# Side-chain swaps in a minibinder against Clostridium NADH-quinone oxidoreductase

The target was NADH-quinone oxidoreductase from Clostridium.

Target sequence: MSKICERMISSLKEEYQQNVEIIENTQMAICIEVNIFLGTVKKVKEYGFNFLVDLTAVEEEGLSCIYHFMSLRTHELIRIKVKLDEKLEIPSLTKDWTAANVQEREVYDLFGINFTGHPNLKRILCPDNFIGHPLRKDFKIIQRR

Starting binder sequence: SEQLERIVEEVIAEARREFPGISEKTIRKNAERAVELHNYVDPDGPISPENQYRLMRKLLFHELRLYPQ

Predicted structure:
Amino acid sequence: MSKICERMISSLKEEYQQNVEIIENTQMAICIEVNIFLGTVKKVKEYGFNFLVDLTAVEEEGLSCIYHFMSLRTHELIRIKVKLDEKLEIPSLTKDWTAANVQEREVYDLFGINFTGHPNLKRILCPDNFIGHPLRKDFKIIQRR
Amino acid sequence: SEQLERIVEEVIAEARREFPGISEKTIRKNAERAVELHNYVDPDGPISPENQYRLMRKLLFHELRLYPQ
């Protein structure tokens, strides 16, 4: 972990205190809840992690979005994990990164997470008339024969 | 189909590069499950080849991220 990343984490903890958690299981992740998401993204950009590499989701006891940002100057990758509440809503990043557009649609499609402010949040991988979100834990394959 | 089989092999190759701590045997086992789900989602015919790749990649990588690394 770089000195720049350490300073960013310190700045996040200074502003948000215990609402920022660092998890170091197999890969380090900065863990937050949705209420500090936009403020966290501001700091991520401020400290030079300006490239959105990847957006996906995971379902544990609830759904979380997982963002990978990279500094194009240092090539350091950071992982932000955002735990969602029962609304399953999170602000869209399409205003800051065009790369967010398709990836937010994929996560909406497969997990049913709503990206508020997205200009065209529609299914992109599943057929338009498909019912359900196939990467949810409660999703079941129903065999017709 | 032959197109889906080729796509699956390409996704497996990417997964081997992105998850070097997971054995090829395990990646292929999870790819079989990903194919089952892919076929359930699109039973009537293929979406575009690009979207088939993106769907297969999302299905496989989702499972592989659950493994310790």
């Amino acid at each position: 972990m770089s000195k720049i990343c350490e300073r960013m984490i310190s700045s996040l903890k200074e502003e948000y205190q215990q609402n920022v958690e660092i998890i170091e299981n197999t890969q380090m992740a900065i863990c937050i809840e949705v209420n500090i998401f936009l403020g966290t993204v501001k700091k991520v950009k401020e400290y030079g992690f300006n490239f959105l590499v990847d957006l996906t989701a995971v379902e544990e006891e609830g759904l979380s979005c997982i963002y990978h940002f990279m500094s194009l100057r240092t090539h350091e990758l950071i992982r932000i994990k955002v735990k969602l509440d029962e609304k399953l809503e999170i602000p869209s990043l399409t205003k800051d990164w065009t790369a967010a557009n398709v990836q937010e649609r994929e996560v909406y499609d497969l997990f049913g997470i709503n990206f508020t402010g997205h200009p065209n949040l529609k299914r992109i991988l599943c057929p338009d008339n498909f019912i359900g979100h196939p990467l949810r834990k409660d999703f079941k394959i129903i065999q017709r024969r | 189909s032959e197109q889906l089989e080729r796509i699956v092999e390409e996704v497996i190759a990417e997964a081997r590069r992105e998850f070097p701590g997971i054995s090829e045997k395990t990646i292929r086992k999870n790819a079989e499950r990903a194919v089952e789900l892919h076929n359930y989602v699109d039973p009537d015919g293929p979406i575009s080849p690009e979207n088939q790749y993106r769907l297969m990649r999302k299905l496989l990588f989702h499972e592989l991220r659950l493994y310790p690394q």

All structures and binding effects were predicted by computation, and none was measured.

## R65→I

Binder R65, on helix 3, formed a salt bridge with target D54 and lay against target T56. R65→I yielded a binder predicted to grip the target about as firmly as the starting design. Isoleucine kept the T56 contact, and binder L66 gained one with target V58, which may have offset the lost salt bridge. The swap was not kept.

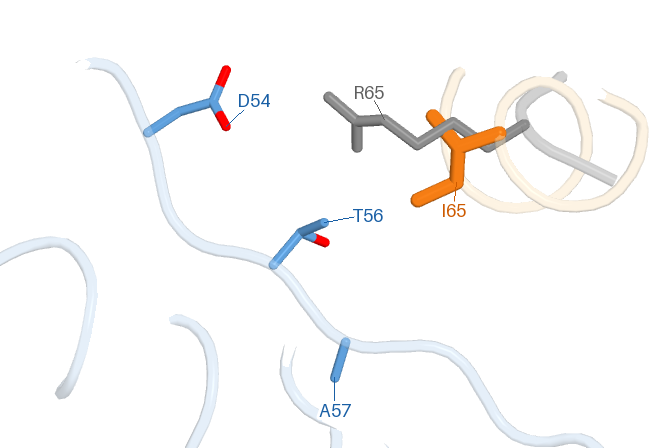
R65→I near target D54, T56 and A57, with the old side chain in gray, the new one in orange and target residues in blue. Only one of the repeated predictions is pictured each time, with dashes for its possible hydrogen bonds; the discussion ignores those that don't recur across predictions.

## H62→I

Binder H62, on helix 3, rested against target F111 and L135. For H62→I, predicted binding was down. Isoleucine touched target T56 instead, suggesting that its branched side chain could not reach the hydrophobic patch covered by the ring. H62 was retained.

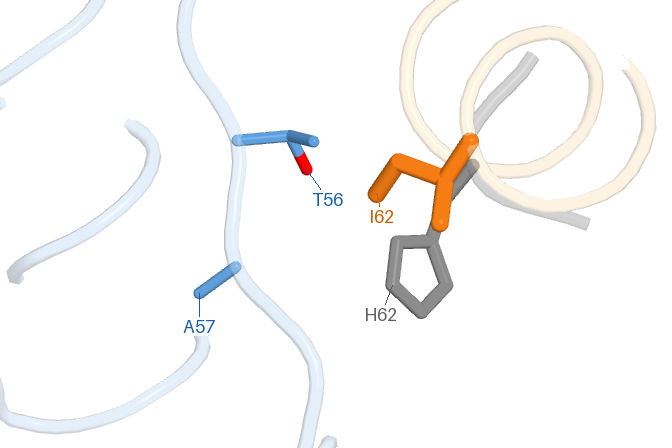
H62→I near target T56 and A57, with the old binder laid onto the new pose.

## V41→I

Binder V41, on helix 2, sat against target C126, F130 and P134. V41→I was a predicted gain for binding. The partners were unchanged, so the extra carbon probably filled the same hydrophobic space more completely. This became the best design so far.

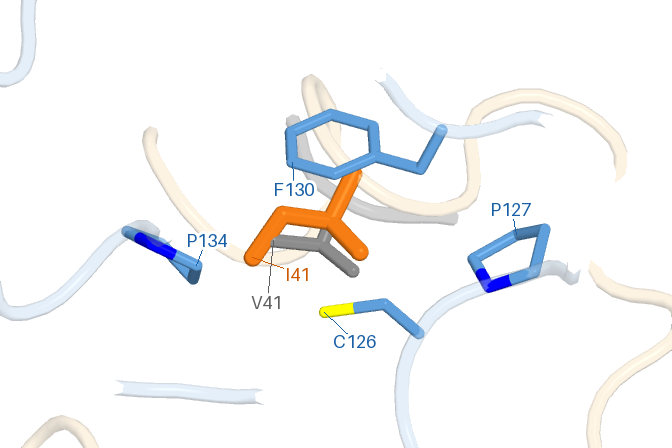
V41→I beside target C126, P127, F130 and P134.

## L55→Y

Binder L55, on helix 3, only grazed target L110 and L125. Once L55→Y was made, the modelled interaction was undermined. Tyrosine engaged both residues more fully, binder R54 replaced binder N51 against target L125, and binder L66 reached target I66. The added contacts did not explain the loss, although accommodating a bulky ring with a polar hydroxyl may have been costly. Leucine stayed.

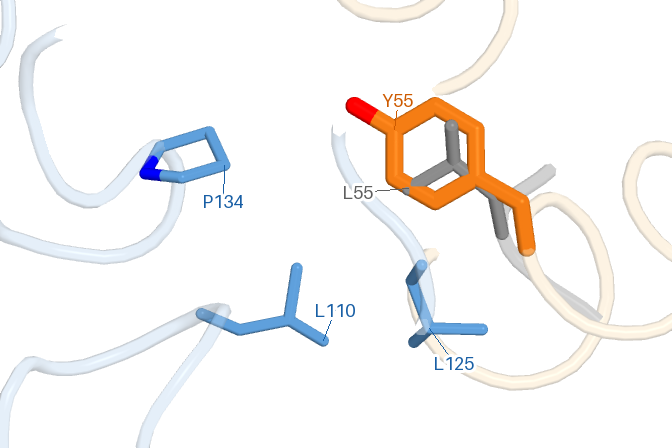
Binder L55→Y beside target L110, L125 and P134.

## E5→R

Binder E5, on helix 1, had no lasting contact with the target. The computed verdict on E5→R was essentially unchanged binding. Arginine also found no consistent partner, so the charge reversal was probably too far from the interface to matter. The swap was not carried forward.

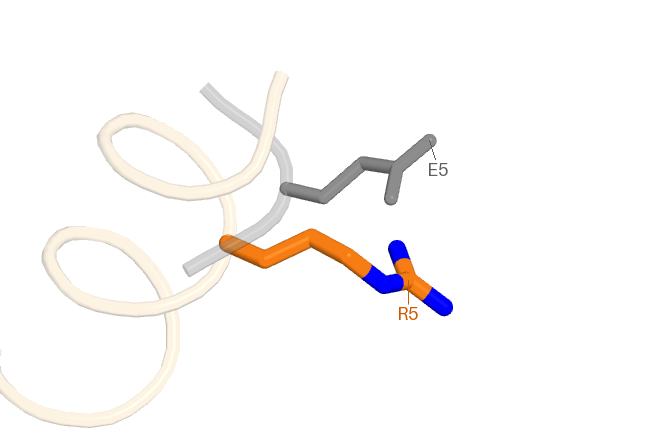
E5→R, with no target residue close enough to be drawn.

## Y40→I

Binder Y40, on helix 2, contacted target F130, F139, I141 and I142 and hydrogen-bonded to the I142 backbone. Introduced into the best design so far, Y40→I produced a loss in predicted binding.

Isoleucine held only F139. Binder E36 and L37 also lost target I141, and binder N51 lost target L125, although binder H62 gained a hydrogen bond to the backbone of target A57. The aromatic ring likely spanned a surface too broad for isoleucine, and Y40 was retained.

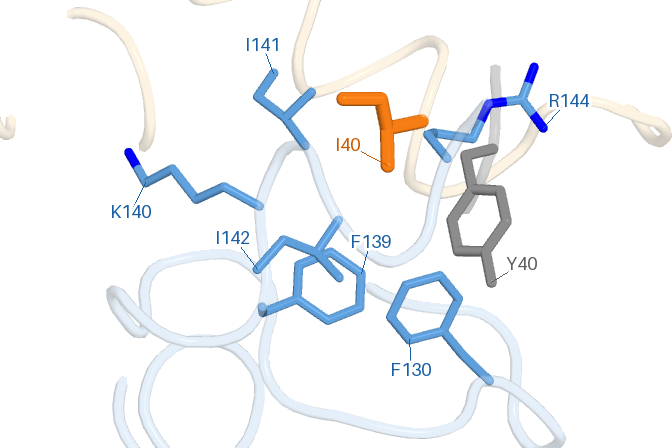
Y40→I among target F130, F139, I141 and I142.

## L55→I

The next swap placed isoleucine at binder position 55, where leucine brushed target L110 and L125. L55→I yielded a binder expected to grip less firmly than the best design so far. Isoleucine settled against L125 and binder R65 reached target H68, but binder L37 lost target F139 and binder N51 lost L125. Branching close to the backbone may have shifted the helix's fit. The swap was dropped.

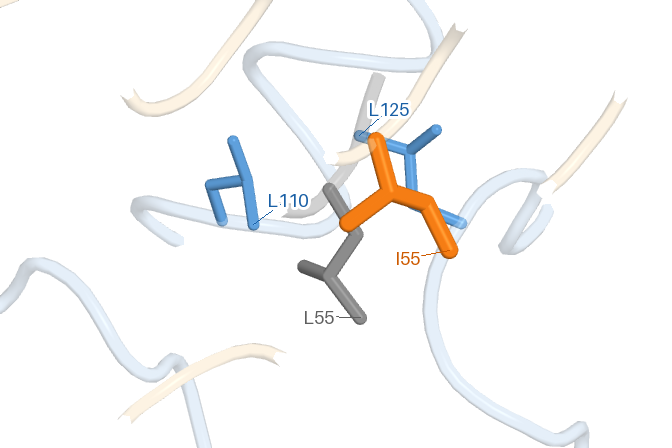
Binder L55→I beside target L110 and L125.

## K58→R

Binder K58, on helix 3, lay along target E106 and L110 and formed a salt bridge with E106. For K58→R, predicted binding was up.

Arginine preserved those contacts and hydrogen-bonded to the backbone of target L55, while binder L37 lost target F139 and binder N51 lost target L125. Lysine had made that backbone bond in the starting design, so arginine's broader charged group may simply have served both polar partners more consistently. R58 was carried forward with I41.

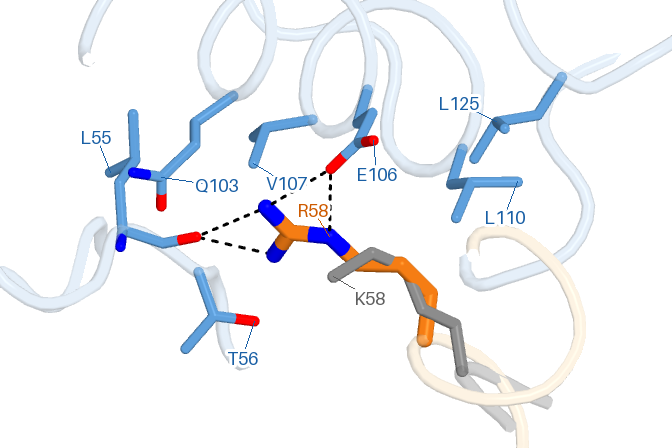
K58→R among target L55, T56, E106 and L110.

## R58→Q

Binder R58 now linked the backbone of target L55 with target E106 and L110. R58→Q was a predicted loss for binding. Glutamine hydrogen-bonded to E106 and touched L110, and binder N51 regained target L125, but the salt bridge and backbone bond were gone. The site appeared to reward both reach and positive charge, and R58 stayed.

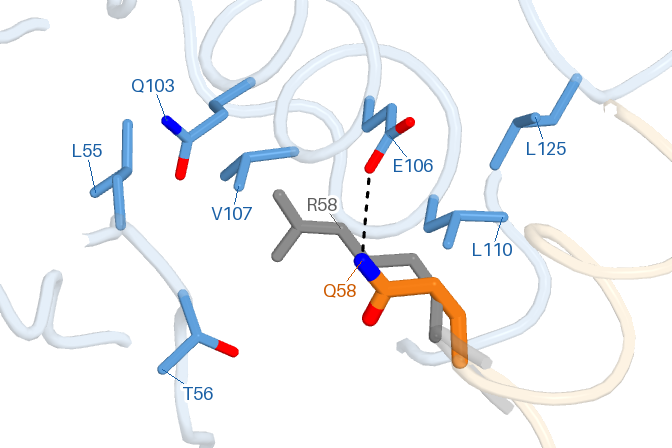
R58→Q among target L55, T56, E106 and L110.

## H62→M

Methionine next replaced binder H62, whose ring contacted target F111 and L135. Once H62→M was made, the modelled interaction was severely undermined. Methionine kept both partners and added target T56, so the contacts did not account for the drop. Together with H62→I, this suggested that histidine's flat shape or polarity mattered more than hydrophobicity alone. H62 was retained.

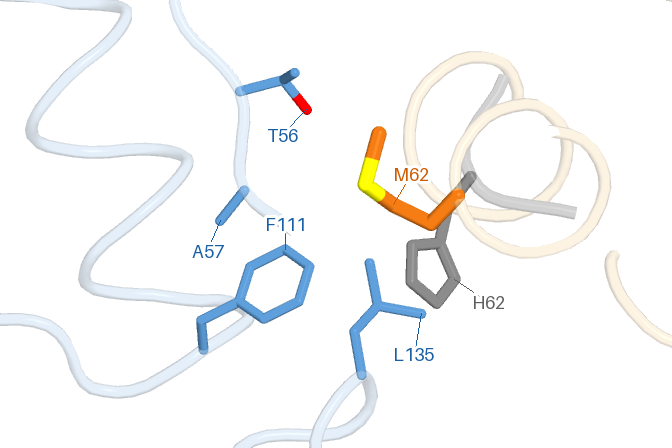
H62→M near target T56, A57, F111 and L135.

## I41→W

Binder I41 nestled against target C126, F130 and P134. The computed verdict on I41→W was greatly reduced binding. The design could not be placed reliably on the target, leaving its contacts unknown. Tryptophan was plausibly too large for the space that isoleucine filled, and the swap was dropped.

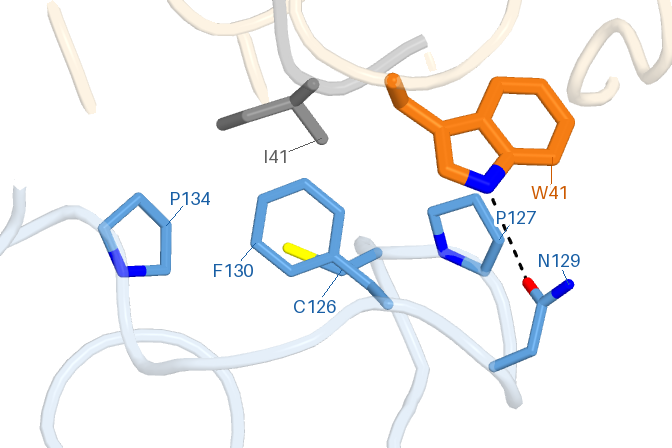
I41→W with target C126, P127, F130 and P134.

## L55→Y alongside R58

With R58 in place, binder L55 leaned on target L125. Introduced into this design, L55→Y produced a large loss in predicted binding. Tyrosine again contacted target L110 and L125, while binder L37 lost target P134. The ring may have displaced neighbouring parts of the interface, and it was disfavored with either lysine or arginine at binder position 58. Leucine stayed.

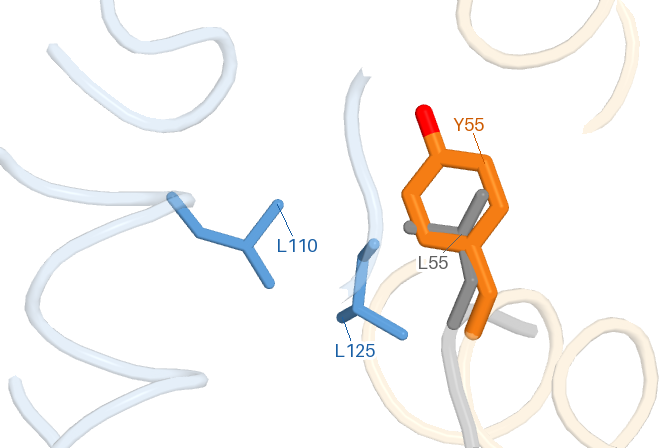
Binder L55→Y beside target L110 and L125.

## I41→M

Methionine was substituted for binder I41, the residue facing target C126, F130 and P134. I41→M yielded a binder predicted to grip far less firmly than the best design so far. The same partners remained and binder L66 gained target V58, so the contacts offered no explanation. A long, flexible chain may have fitted less well than a compact, branched one. I41 was retained.

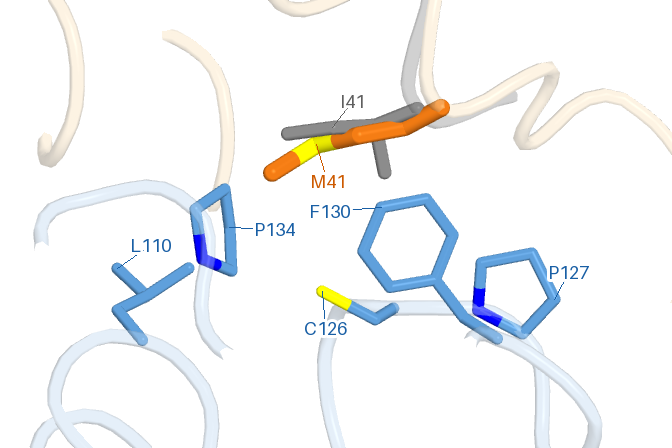
I41→M near target L110, C126, F130 and P134.

## R54→V

Binder R54, on helix 3, formed a salt bridge with target E106. For R54→V, predicted binding was roughly flat. Valine gave up the bridge, and binder D42 lost target P127, but both the valine and binder N51 gained contact with target L125. The new packing may have balanced those losses. The swap was not kept.

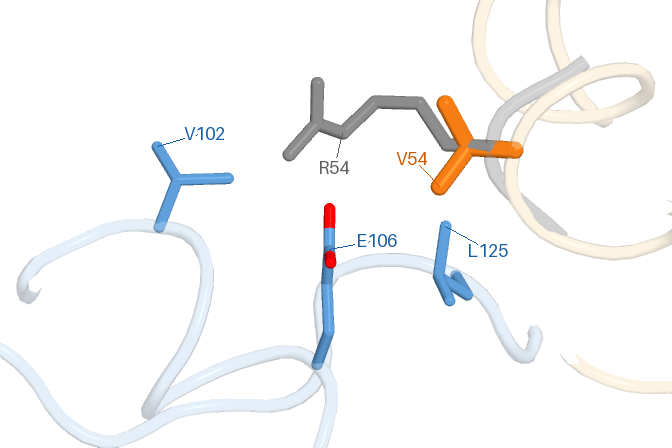
R54→V near target V102, E106 and L125.

## N51→L

Binder N51, on helix 3, made only glancing contact with target I124 and L125. N51→L was a predicted gain for binding. Leucine packed against L125, and binder R65 picked up contact with target T56, while binder D42 lost target P127. A nonpolar side chain probably suited L125 better than the amide had. L51 joined I41 and R58 in the best design so far.

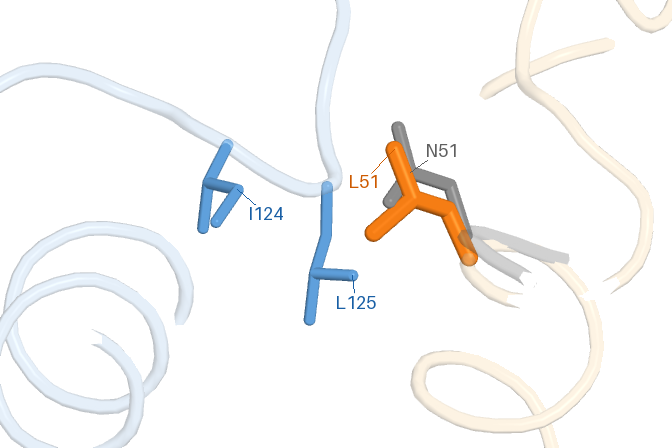
N51→L beside target I124 and L125.

## R54→H

Binder R54 now lay against target E106 as well as pairing with its charge. Once R54→H was made, the modelled interaction was weakened. Histidine made only a hydrogen bond to E106. Unlike valine in the earlier design, it lost the salt bridge without gaining hydrophobic contact, which may explain the different outcomes. R54 stayed.

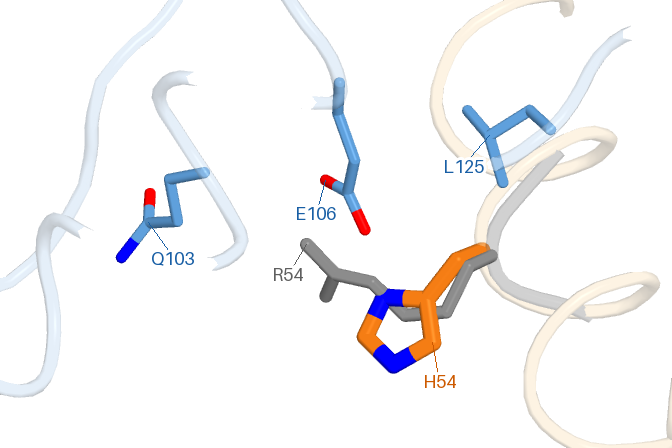
R54→H near target Q103, E106 and L125.

## I41→V

Binder I41, still against target C126, F130 and P134, was returned to the starting valine. The computed verdict on I41→V was reduced binding. Valine touched the same residues, consistent with the earlier inference that isoleucine filled this space more snugly. I41 was retained.

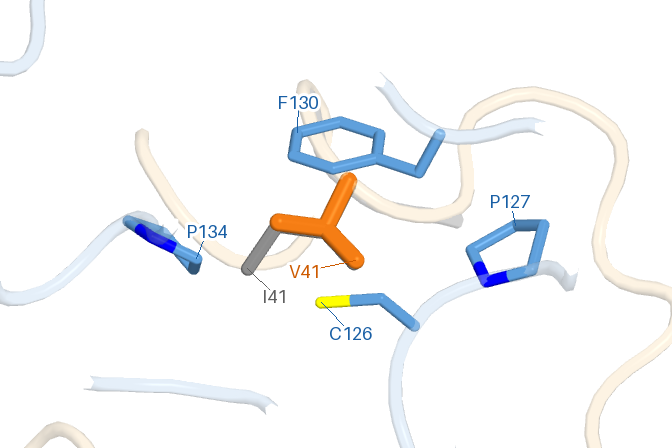
I41→V beside target C126, P127, F130 and P134.

## L51→E

Binder L51 rested on target L125. Introduced into the best design so far, L51→E produced a loss in predicted binding. Glutamate only skimmed target I124 and L125, much as asparagine had, probably because a charged group was poorly suited to these nonpolar side chains. L51 was retained.

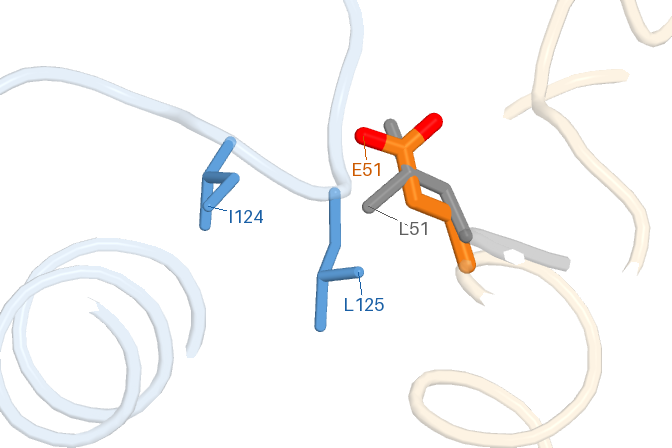
L51→E beside target I124 and L125.

## The design carrying V41→I, N51→L and K58→R

The best design overall combined V41→I, N51→L and K58→R. It was predicted to bind far better than the starting design, and its interface was modelled with confidence.

Final binder sequence: SEQLERIVEEVIAEARREFPGISEKTIRKNAERAVELHNYIDPDGPISPELQYRLMRRLLFHELRLYPQ

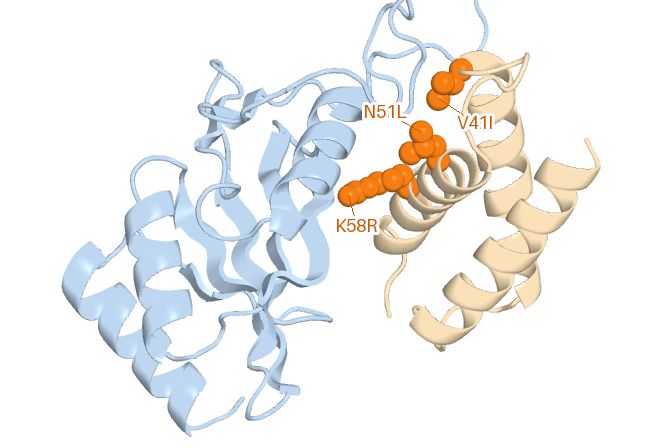
The whole final complex, with the target in pale blue, the binder in pale orange and the side chains that differ from the start as orange spheres.

## What the predictions favored

Binder helices 2 and 3 carried the interface. On helix 2, E36, L37, Y40 and I41 covered a largely hydrophobic target surface formed by C126, F130, P134, F139 and I141. The predictions favored tyrosine's broad ring over isoleucine at position 40. Position 41 appeared to need a close fit: isoleucine was best, the smaller valine was worse, and methionine and tryptophan were far worse.

On helix 3, the predictions favored leucine at positions 51 and 55, both against target L125. Arginine was preferred at 58, where it paired with target E106 and hydrogen-bonded to target T56 and the backbone of target L55. Histidine was preferred at 62, against target F111 and L135. Binder L59 also touched L135 but was never varied. The salt bridges from binder R54 to target E106 and from binder R65 to target D54 seemed dispensable when new nonpolar contact arose, though neither trade improved predicted binding.

The binder swaps to avoid, by these predictions, were polar or acidic residues at 51, tyrosine or isoleucine at 55, a shorter neutral side chain at 58, histidine at 54, and aliphatic replacements for the rings at 40 and 62. Touching more of the target did not by itself help, and the favored side chains appeared to be those matching the local shape and charge.